The target was large ribosomal subunit protein bL12 from Mycoplasmatota.

Target sequence: MAKITKKDFIESLREMTLLDIKELLDGLKEEFGIDPTNFVATVSQNLETKEEQEEQTEFKVILKKINGSRAQVIKEIAEITKKSLLESKQIIDDLSNGDVLIKENMNKKDAEYIKQKLESLDAVIELK

Starting minibinder sequence: MVRRIRRLLRRLFRMARRIPADSPRAKRAFRIYRREARRARRAAVRAGSRRNVRAADELLDIIELLDEGDESEEEFREFEDYYA

Predicted structure:
Amino acid sequence: MAKITKKDFIESLREMTLLDIKELLDGLKEEFGIDPTNFVATVSQNLETKEEQEEQTEFKVILKKINGSRAQVIKEIAEITKKSLLESKQIIDDLSNGDVLIKENMNKKDAEYIKQKLESLDAVIELK
Amino acid sequence: MVRRIRRLLRRLFRMARRIPADSPRAKRAFRIYRREARRARRAAVRAGSRRNVRAADELLDIIELLDEGDESEEEFREFEDYYA
């Protein structure tokens, strides 16, 4: 299988007439449903919608199980949620009834940080 | 058994206010309370009492939190009031 470099592709485009390029763009529209004239507006709209639909911008940290020390998880949850140790203990007591919401409306970076910290304490975490 | 566990909790909180958690006296008391809570848990399991098993597990959680040793007086007060 021959490798196609970026340079080779660009040289091919330079040899094409404006009409050839337009026919290529029209073919892309038919094949993939991409309208070149709407591409800028669609990309801007899709970036807002796509980030909400395909790349979540807000995450929930869900505690599913604790395999390690409950006391350490309680302390960590108290730091994360800014709640008292009593409140944090009450939150994890609800694990007997199902998965427990620890925090919501978090960006991806913060949610992943919290997930890693709790998993280091042998907690099972899900981001939704 | 719930009344007995509540008495143990009150004694545990009184001790925790007076004695540093890292002291030898506190560490010995934590071992005794943990042993008693585990004994109570085993008895609750044999009796088929899910309520009493849960109460013993709560006592064990609180003992472990105190044994790890960073709780403020306000946090102890909140626990004490809740379990009063």
């Amino acid at each position: 299988m021959a490798k196609i470099t970026k340079k080779d592709f660009i040289e091919s485009l330079r040899e094409m007439t404006l009409l050839d390029i337009k026919e290529l763009l029209d073919g892309l529209k038919e094949e993939f449903g991409i309208d070149p004239t709407n591409f800028v507006a669609t990309v801007s709209q899709n970036l807002e919608t796509k980030e909400e639909q395909e790349e979540q911008t807000e995450f929930k940290v869900i505690l599913k199980k604790i395999n390690g020390s409950r006391a350490q998880v309680i302390k960590e949850i108290a730091e994360i949620t800014k709640k008292s140790l009593l409140e944090s203990k009450q939150i994890i007591d609800d694990l007997s009834n199902g998965d427990v919401l620890i925090k919501e409306n978090m960006n991806k970076k913060d949610a992943e940080y919290i997930k890693q910290k709790l998993e280091s304490l042998d907690a099972v975490i899900e981001l939704k | 058994m719930v009344r007995r566990i509540r008495r143990l909790l009150r004694r545990l909180f009184r001790m925790a206010r007076r004695i540093p958690a890292d002291s030898p006296r506190a560490k010995r008391a934590f071992r005794i309370y943990r042993r008693e809570a585990r004994r109570a848990r085993r008895a609750a399991v044999r009796a088929g009492s899910r309520r009493n098993v849960r109460a013993a597990d709560e006592l064990l959680d609180i003992i472990e939190l105190l044994d790890e040793g960073d709780e403020s007086e306000e946090e102890f007060r909140e626990f004490e009031d809740y379990y009063a």

All structures were computed, and the effect of each mutation was inferred from those predictions rather than measured.

The first step set the binder mutations E78->I and Y82->F against the starting design, and the predicted advantage went to the start, which remained the running best. Both made the binder's fourth helix more hydrophobic, one by removing a charge and the other a hydroxyl. Neither design could be placed reliably on the target, so no contact explained the difference.

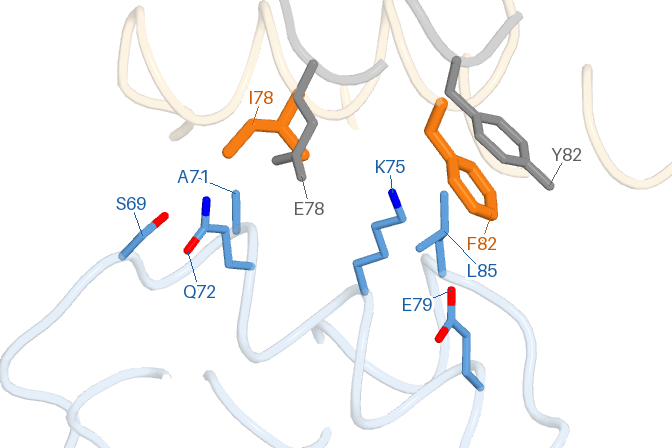
E78->I and Y82->F near target A71, Q72, K75 and L85, with the old binder laid onto the new pose, old side chains in gray, new ones in orange and target residues in blue. Here and below, any dashes link polar atoms that lie close in one sampled model; the text goes by what most predictions agree on, which may be fewer bonds.

Following E68->T and E75->L, the complex showed essentially unchanged predicted binding. Whereas the start had no settled position, this variant rested its L75 against target R70, A71, I74 and K89, while T68 found no consistent partner. Leucine suits such a patch of nonpolar residues and long side-chain stems, but the contact brought no advantage and the pair was not kept.

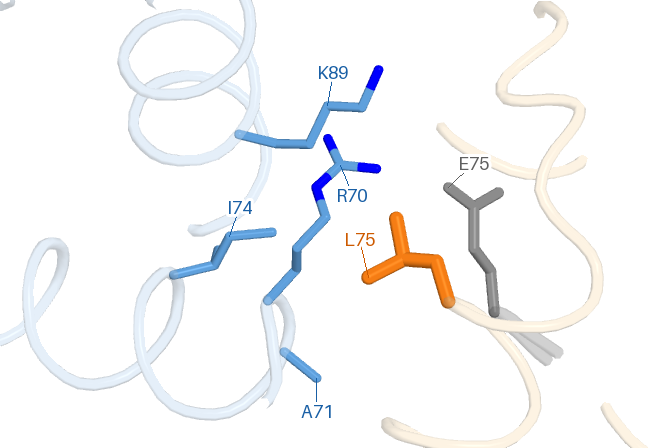
E75->L among target R70, A71, I74 and K89, with the old binder overlaid on the new pose.

Pairing E75->L with E71->W compromised predicted affinity. With tryptophan in the loop between the binder's third and fourth helices, the variant was as uncertainly placed as the start. Leucine at position 75 was thus not enough to define a binding mode.

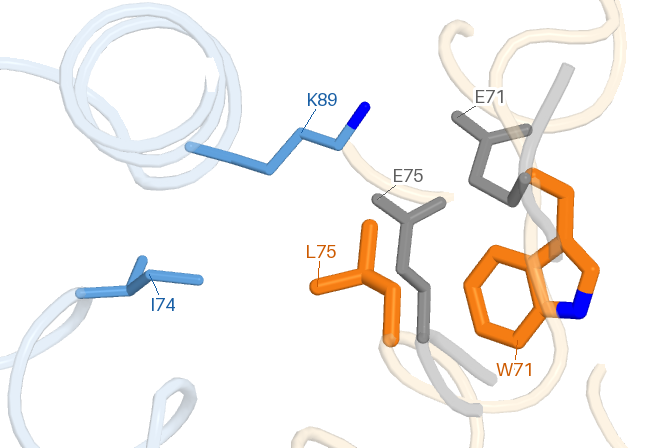
E75->L and E71->W with target I74 and K89, the old binder superposed on the new pose.

The predicted effect of E68->K and Y82->A, judged against the running best, was a reduction in binding. One reversed a charge on the third helix and the other removed a ring from the fourth. No dependable contacts, before or after, showed which mattered.

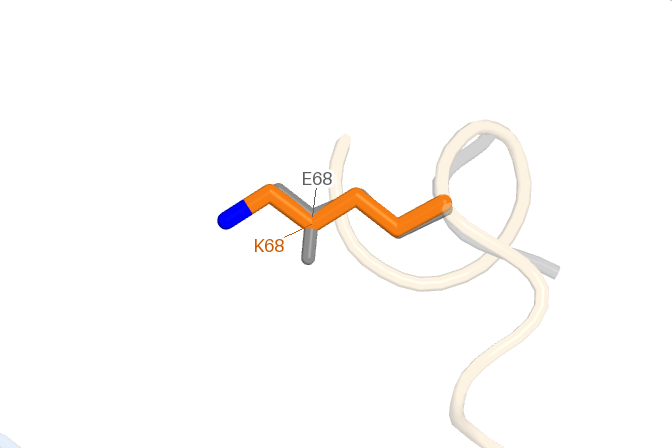
E68->K with the old binder laid onto the new pose and no target residue near enough to draw.

The computed binding call for F79->V and Y82->T was a loss. Both exchanged aromatic rings for small, beta-branched side chains, which are generally less comfortable in a helix. That may have contributed, although the pose remained too uncertain to tell.

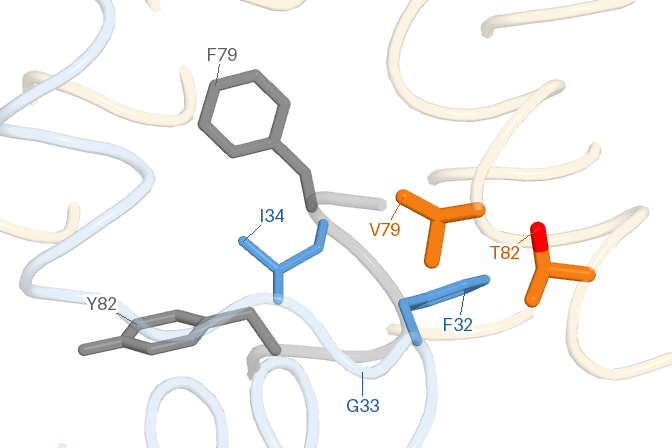
F79->V and Y82->T near target F32, G33 and I34, with the old binder overlaid on the new pose.

The predicted consequence of E58->F and E64->R was weakened binding. The third helix gave up two acids for an aromatic ring and a positive charge, and still no trustworthy interface emerged to account for the result.

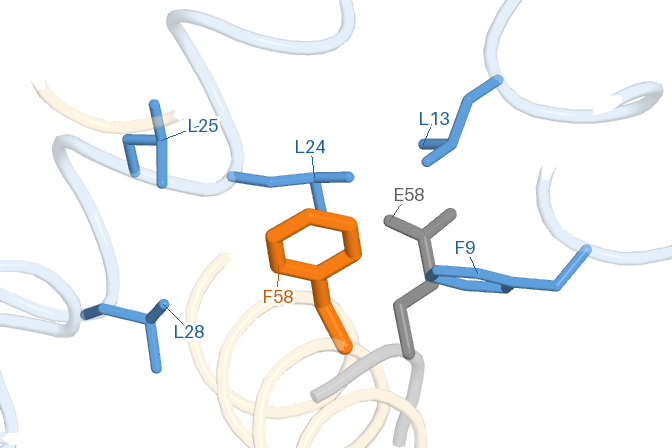
E58->F near target F9, L13, L24, L25 and L28, with the old binder superposed on the new pose.

When L65->D and E78->Y were compared with the running best, predicted binding favored the running best. The third helix had lost a hydrophobic side chain and the fourth had gained an aromatic one. With neither design convincingly docked, the cause stayed open.

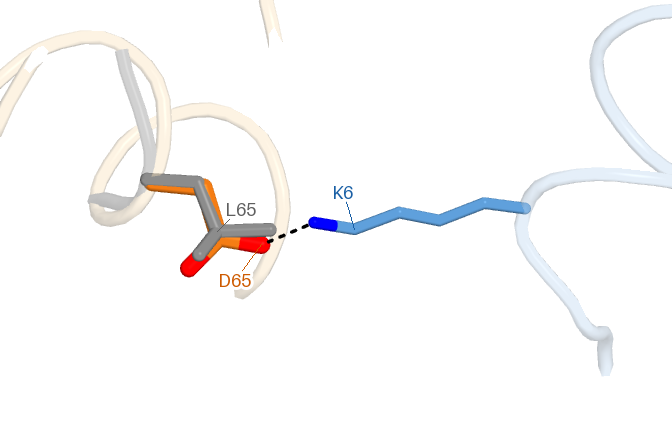
L65->D and target K6, with the old binder laid onto the new pose.

Following D61->P and L65->K, the modelled complex showed impaired binding. Proline interrupts a helix's backbone hydrogen bonding, and lysine put a charge in place of a nonpolar residue. Either could have been costly, but there were no reliable contacts to consult.

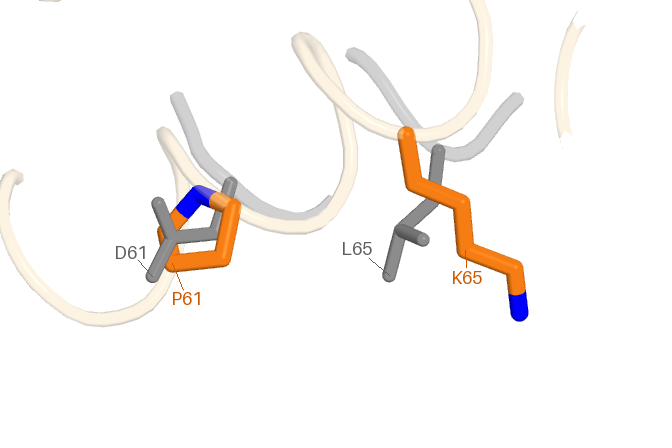
D61->P and L65->K with the old binder overlaid on the new pose and no target residue within drawing range.

The E58->K and Y82->H mutations lowered expected affinity, and the binder's placement again went unresolved. Every variant that replaced Y82 had fared worse, though always alongside another mutation, so the tyrosine's value was only suggested. The start was still the running best.

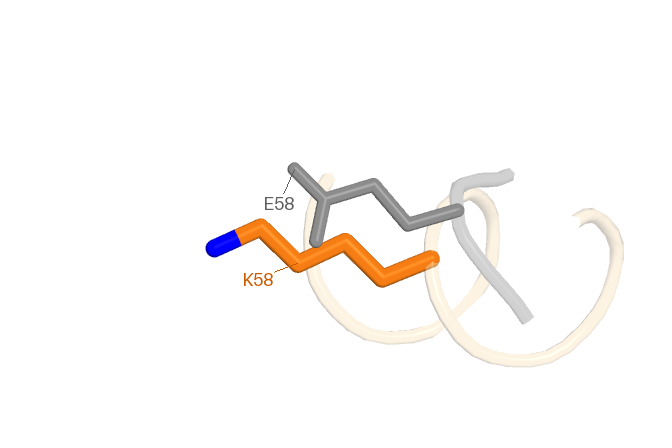
E58->K with the old binder superposed on the new pose and no target residue close enough to show.

The effect of E64->D and E75->D on predicted binding was a large improvement. The binder now took up a defined pose, with D75 lying against target L85 and D64 just grazing target A71. Each mutation kept the negative charge and shortened the side chain by one methylene, so the benefit plausibly came from fit. D75 made the more substantial contact, but the two were not tried separately. Both were carried forward in the new running best.

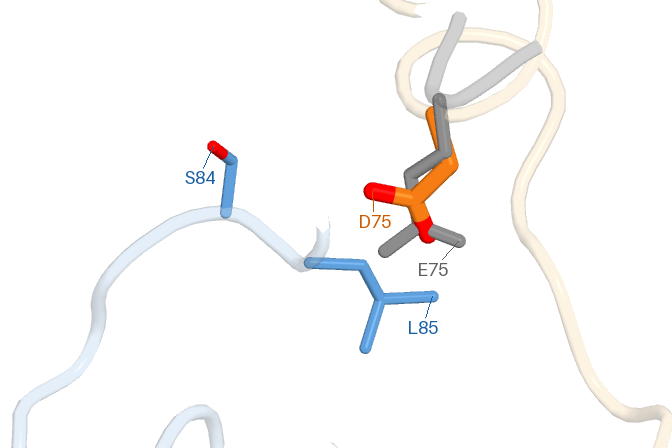
E75->D beside target S84 and L85.

The binding call for I62->R and D75->E was a large predicted loss. In the running best, I62 had leaned on target K89 and D75 on target L85; afterward, no reliable pose remained. Arginine may have been repelled by the target lysine, or the return to glutamate may have spoiled a close fit at L85. Neither mutation was kept.

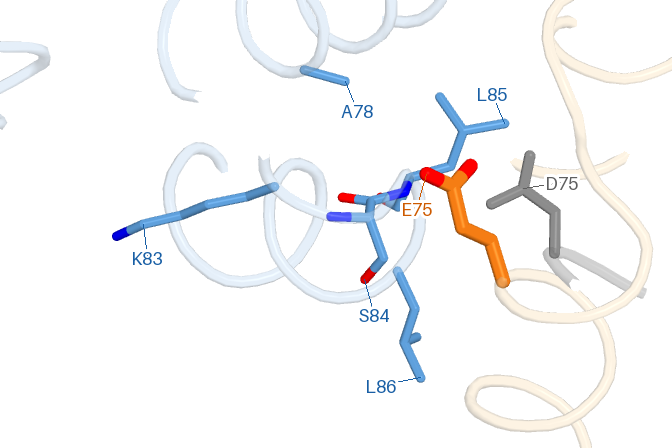
D75->E near target K83, S84, L85 and L86, with the variant laid onto the earlier design's pose.

The consequence of E68->L and E71->V was strengthened binding in the prediction. E68 had lain against target Q72 and K75, whereas L68 met target A71 and Q72. V71 gave up the salt bridge that E71 had made with target K75 and settled against target L85. Binder D70 took over the pairing with that lysine, while binder L65 lost touch with it. A likely reading was that the binder covered more nonpolar surface while still supplying a partner for the target's charge. This variant became the running best.

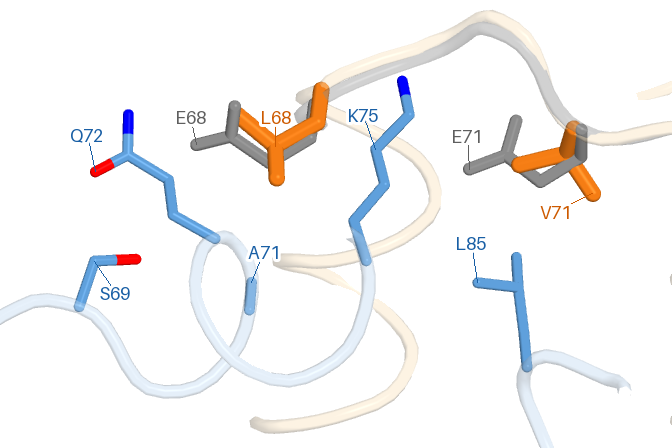
E68->L and E71->V with target A71, Q72, K75 and L85.

Weighing I62->D and Y83->D against the running best gave the running best a large advantage in predicted binding. I62 had rested on target K89 and Y83 had brushed it, so acids might have seemed natural partners, yet the defined pose disappeared. Charges of both signs at binder position 62 had now accompanied that result. This hinted that the site needed a nonpolar residue, perhaps to support the binder's own fold, although neither step isolated it.

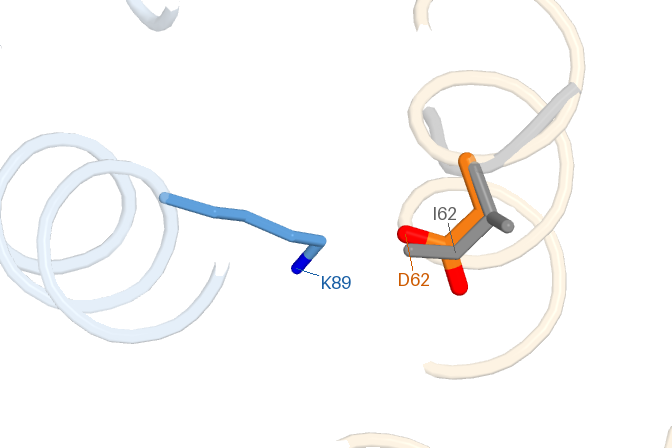
I62->D beside target K89, with the variant overlaid on the earlier design's pose.

Following D75->F and Y83->R, the complex showed poorer predicted binding. In the running best, D75 both touched target L85 and hydrogen-bonded to its backbone. Phenylalanine kept the touch but could not make the bond, and R83 lost the tyrosine's faint contact with target K89. Binder F79 now reached that lysine, but binder E58 and I62 parted from it, and V71 left target L85. The bulky ring may have displaced its neighbors, with the arginine's share unknown.

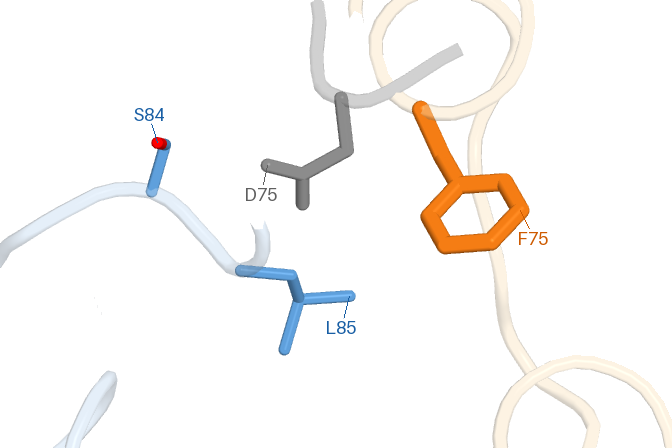
D75->F next to target S84 and L85.

The V71->I and F79->Y mutations severely compromised predicted affinity. Locally both looked harmless: I71 stayed on target L85, and Y79 kept the phenylalanine's contacts with target L85 and L86 while adding a hydrogen bond to the L85 backbone and contact with target K89. Elsewhere, however, binder D70 lost its salt bridge to target K75, and binder I62 came away from target K89. Slightly larger side chains may have disturbed a snug fit, a reminder to look beyond the mutated residues when judging a new bond.

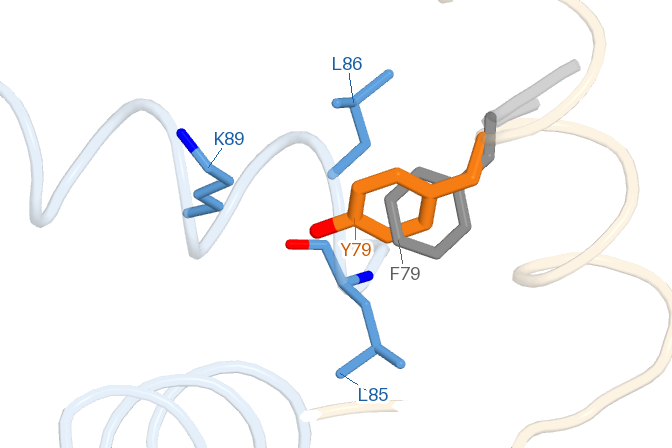
F79->Y with target L85, L86 and K89.

Judged against the running best, the effect of E58->S and F76->L was an improvement in computed binding. E58 had formed a salt bridge with target K89 but also sat near the negative charge of target D93. Serine hydrogen-bonded to the lysine without bringing a charge, which plausibly eased repulsion. Binder position 76 had no lasting target contact with either side chain, though an indirect contribution could not be excluded. Binder I62 again left target K89, so that contact was evidently dispensable here. Both mutations entered the running best.

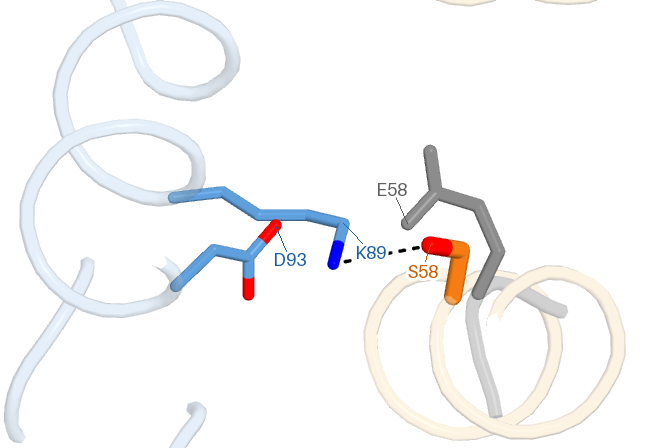
E58->S beside target K89 and D93.

The predicted binding call for E78->V and Y83->S was a heavy loss. E78 had hydrogen-bonded to target S84 and lain against target L86, while Y83 had skimmed target L86 and K89. In the variant the binder shifted, bringing V78 against target A71 and Q72, leaving S83 without a steady partner and breaking the bond from D75 to the backbone of target L85. Valine's side chain cannot hydrogen-bond, and the glutamate may have been helping to hold the fourth helix in register.

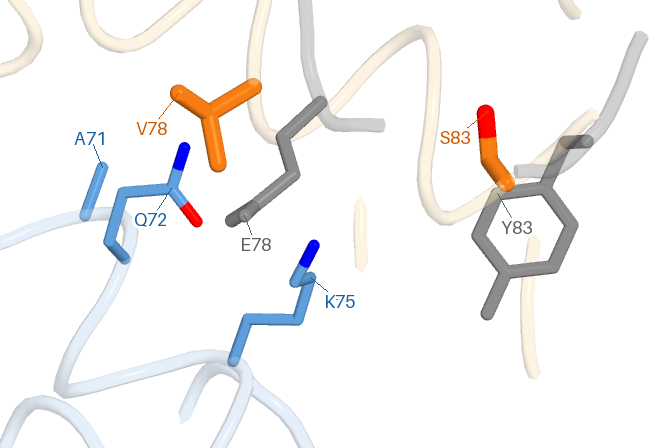
E78->V and Y83->S with target A71, Q72 and K75, the old binder laid onto the new pose.

The consequence of L68->Q and E74->R was roughly preserved binding, as modelled. Glutamine covered target A71 and Q72 as leucine had, and binder position 74 stayed out of steady contact despite its reversed charge. Binder Y83 drew closer to target L86 and K89. Position 68 therefore seemed to accept an uncharged side chain of similar size, polar or not, but the running best was retained.

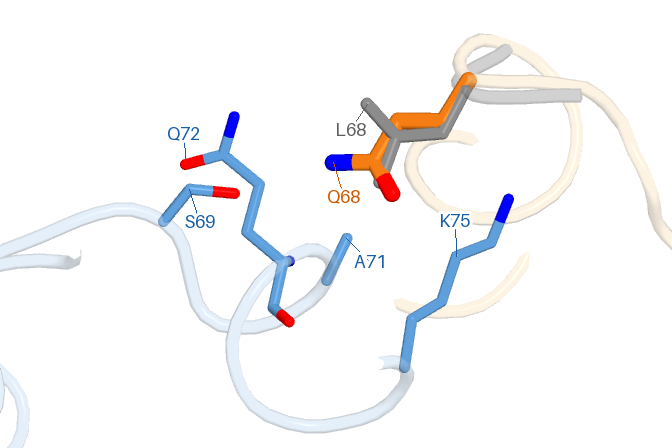
L68->Q near target S69, A71, Q72 and K75.

D61->I and F79->L against the running best came out as a near tie in predicted binding. D61 had formed salt bridges with target R70 and K89 while lying close to target D93. Isoleucine touched both basic residues, giving up attraction and repulsion together, which may have balanced out. L79 kept target L86 but lost target L85, and binder Y83 possibly compensated by settling against target L86 and K89 and hydrogen-bonding to the lysine. The pair was not carried forward.

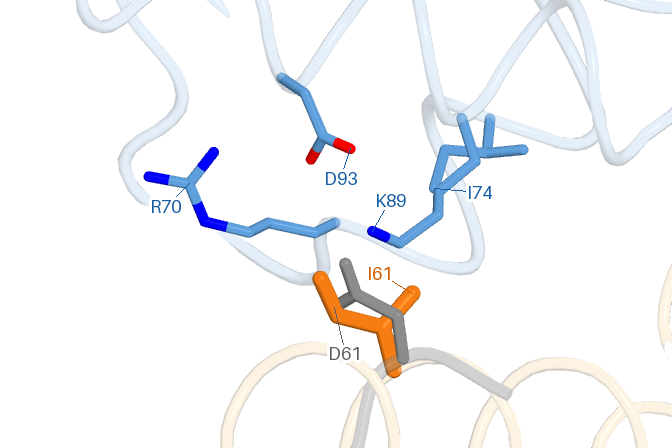
D61->I among target R70, I74, K89 and D93.

The best design of the series carried E58->S, E64->D, E68->L, E71->V, E75->D and F76->L. It ranked far above the start in predicted binding, and its interface was modelled with confidence.

Final minibinder sequence: MVRRIRRLLRRLFRMARRIPADSPRAKRAFRIYRREARRARRAAVRAGSRRNVRAADSLLDIIDLLDLGDVSEEDLREFEDYYA

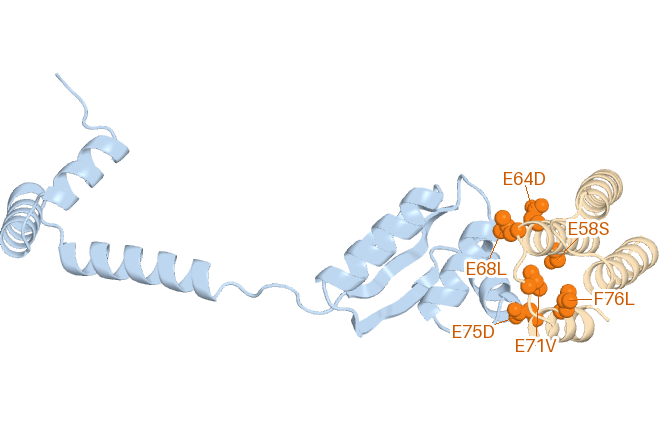
The whole final complex, with the target in pale blue, the binder in pale orange and side chains that differ from the start as orange spheres.

Overall, the predictions favored a binder that covered two nonpolar patches with closely fitting side chains. On its third helix, L65 lay against target A71 and I74, and a medium-sized, uncharged residue at position 68 met target A71 and Q72. From the loop and fourth helix, a compact hydrophobic V71 and the aromatic F79 and Y82 covered target L85 and L86. The favored polar partners were a short acid at position 75 for the backbone of target L85, glutamate at 78 for target S84, and a small, neutral hydrogen-bonding residue at 58 for target K89. Position 61 faced target R70 and K89 and accepted aspartate or, alongside leucine at 79, isoleucine.

The predictions disfavored variants with a charge at binder position 62, added bulk at 71 and 79 together, a larger replacement for D75, or the loss of L65, E78 or Y82. They also suggested keeping an acid at position 58 away from target D93. Because every step changed two residues, each of these preferences remained an inference from paired mutations.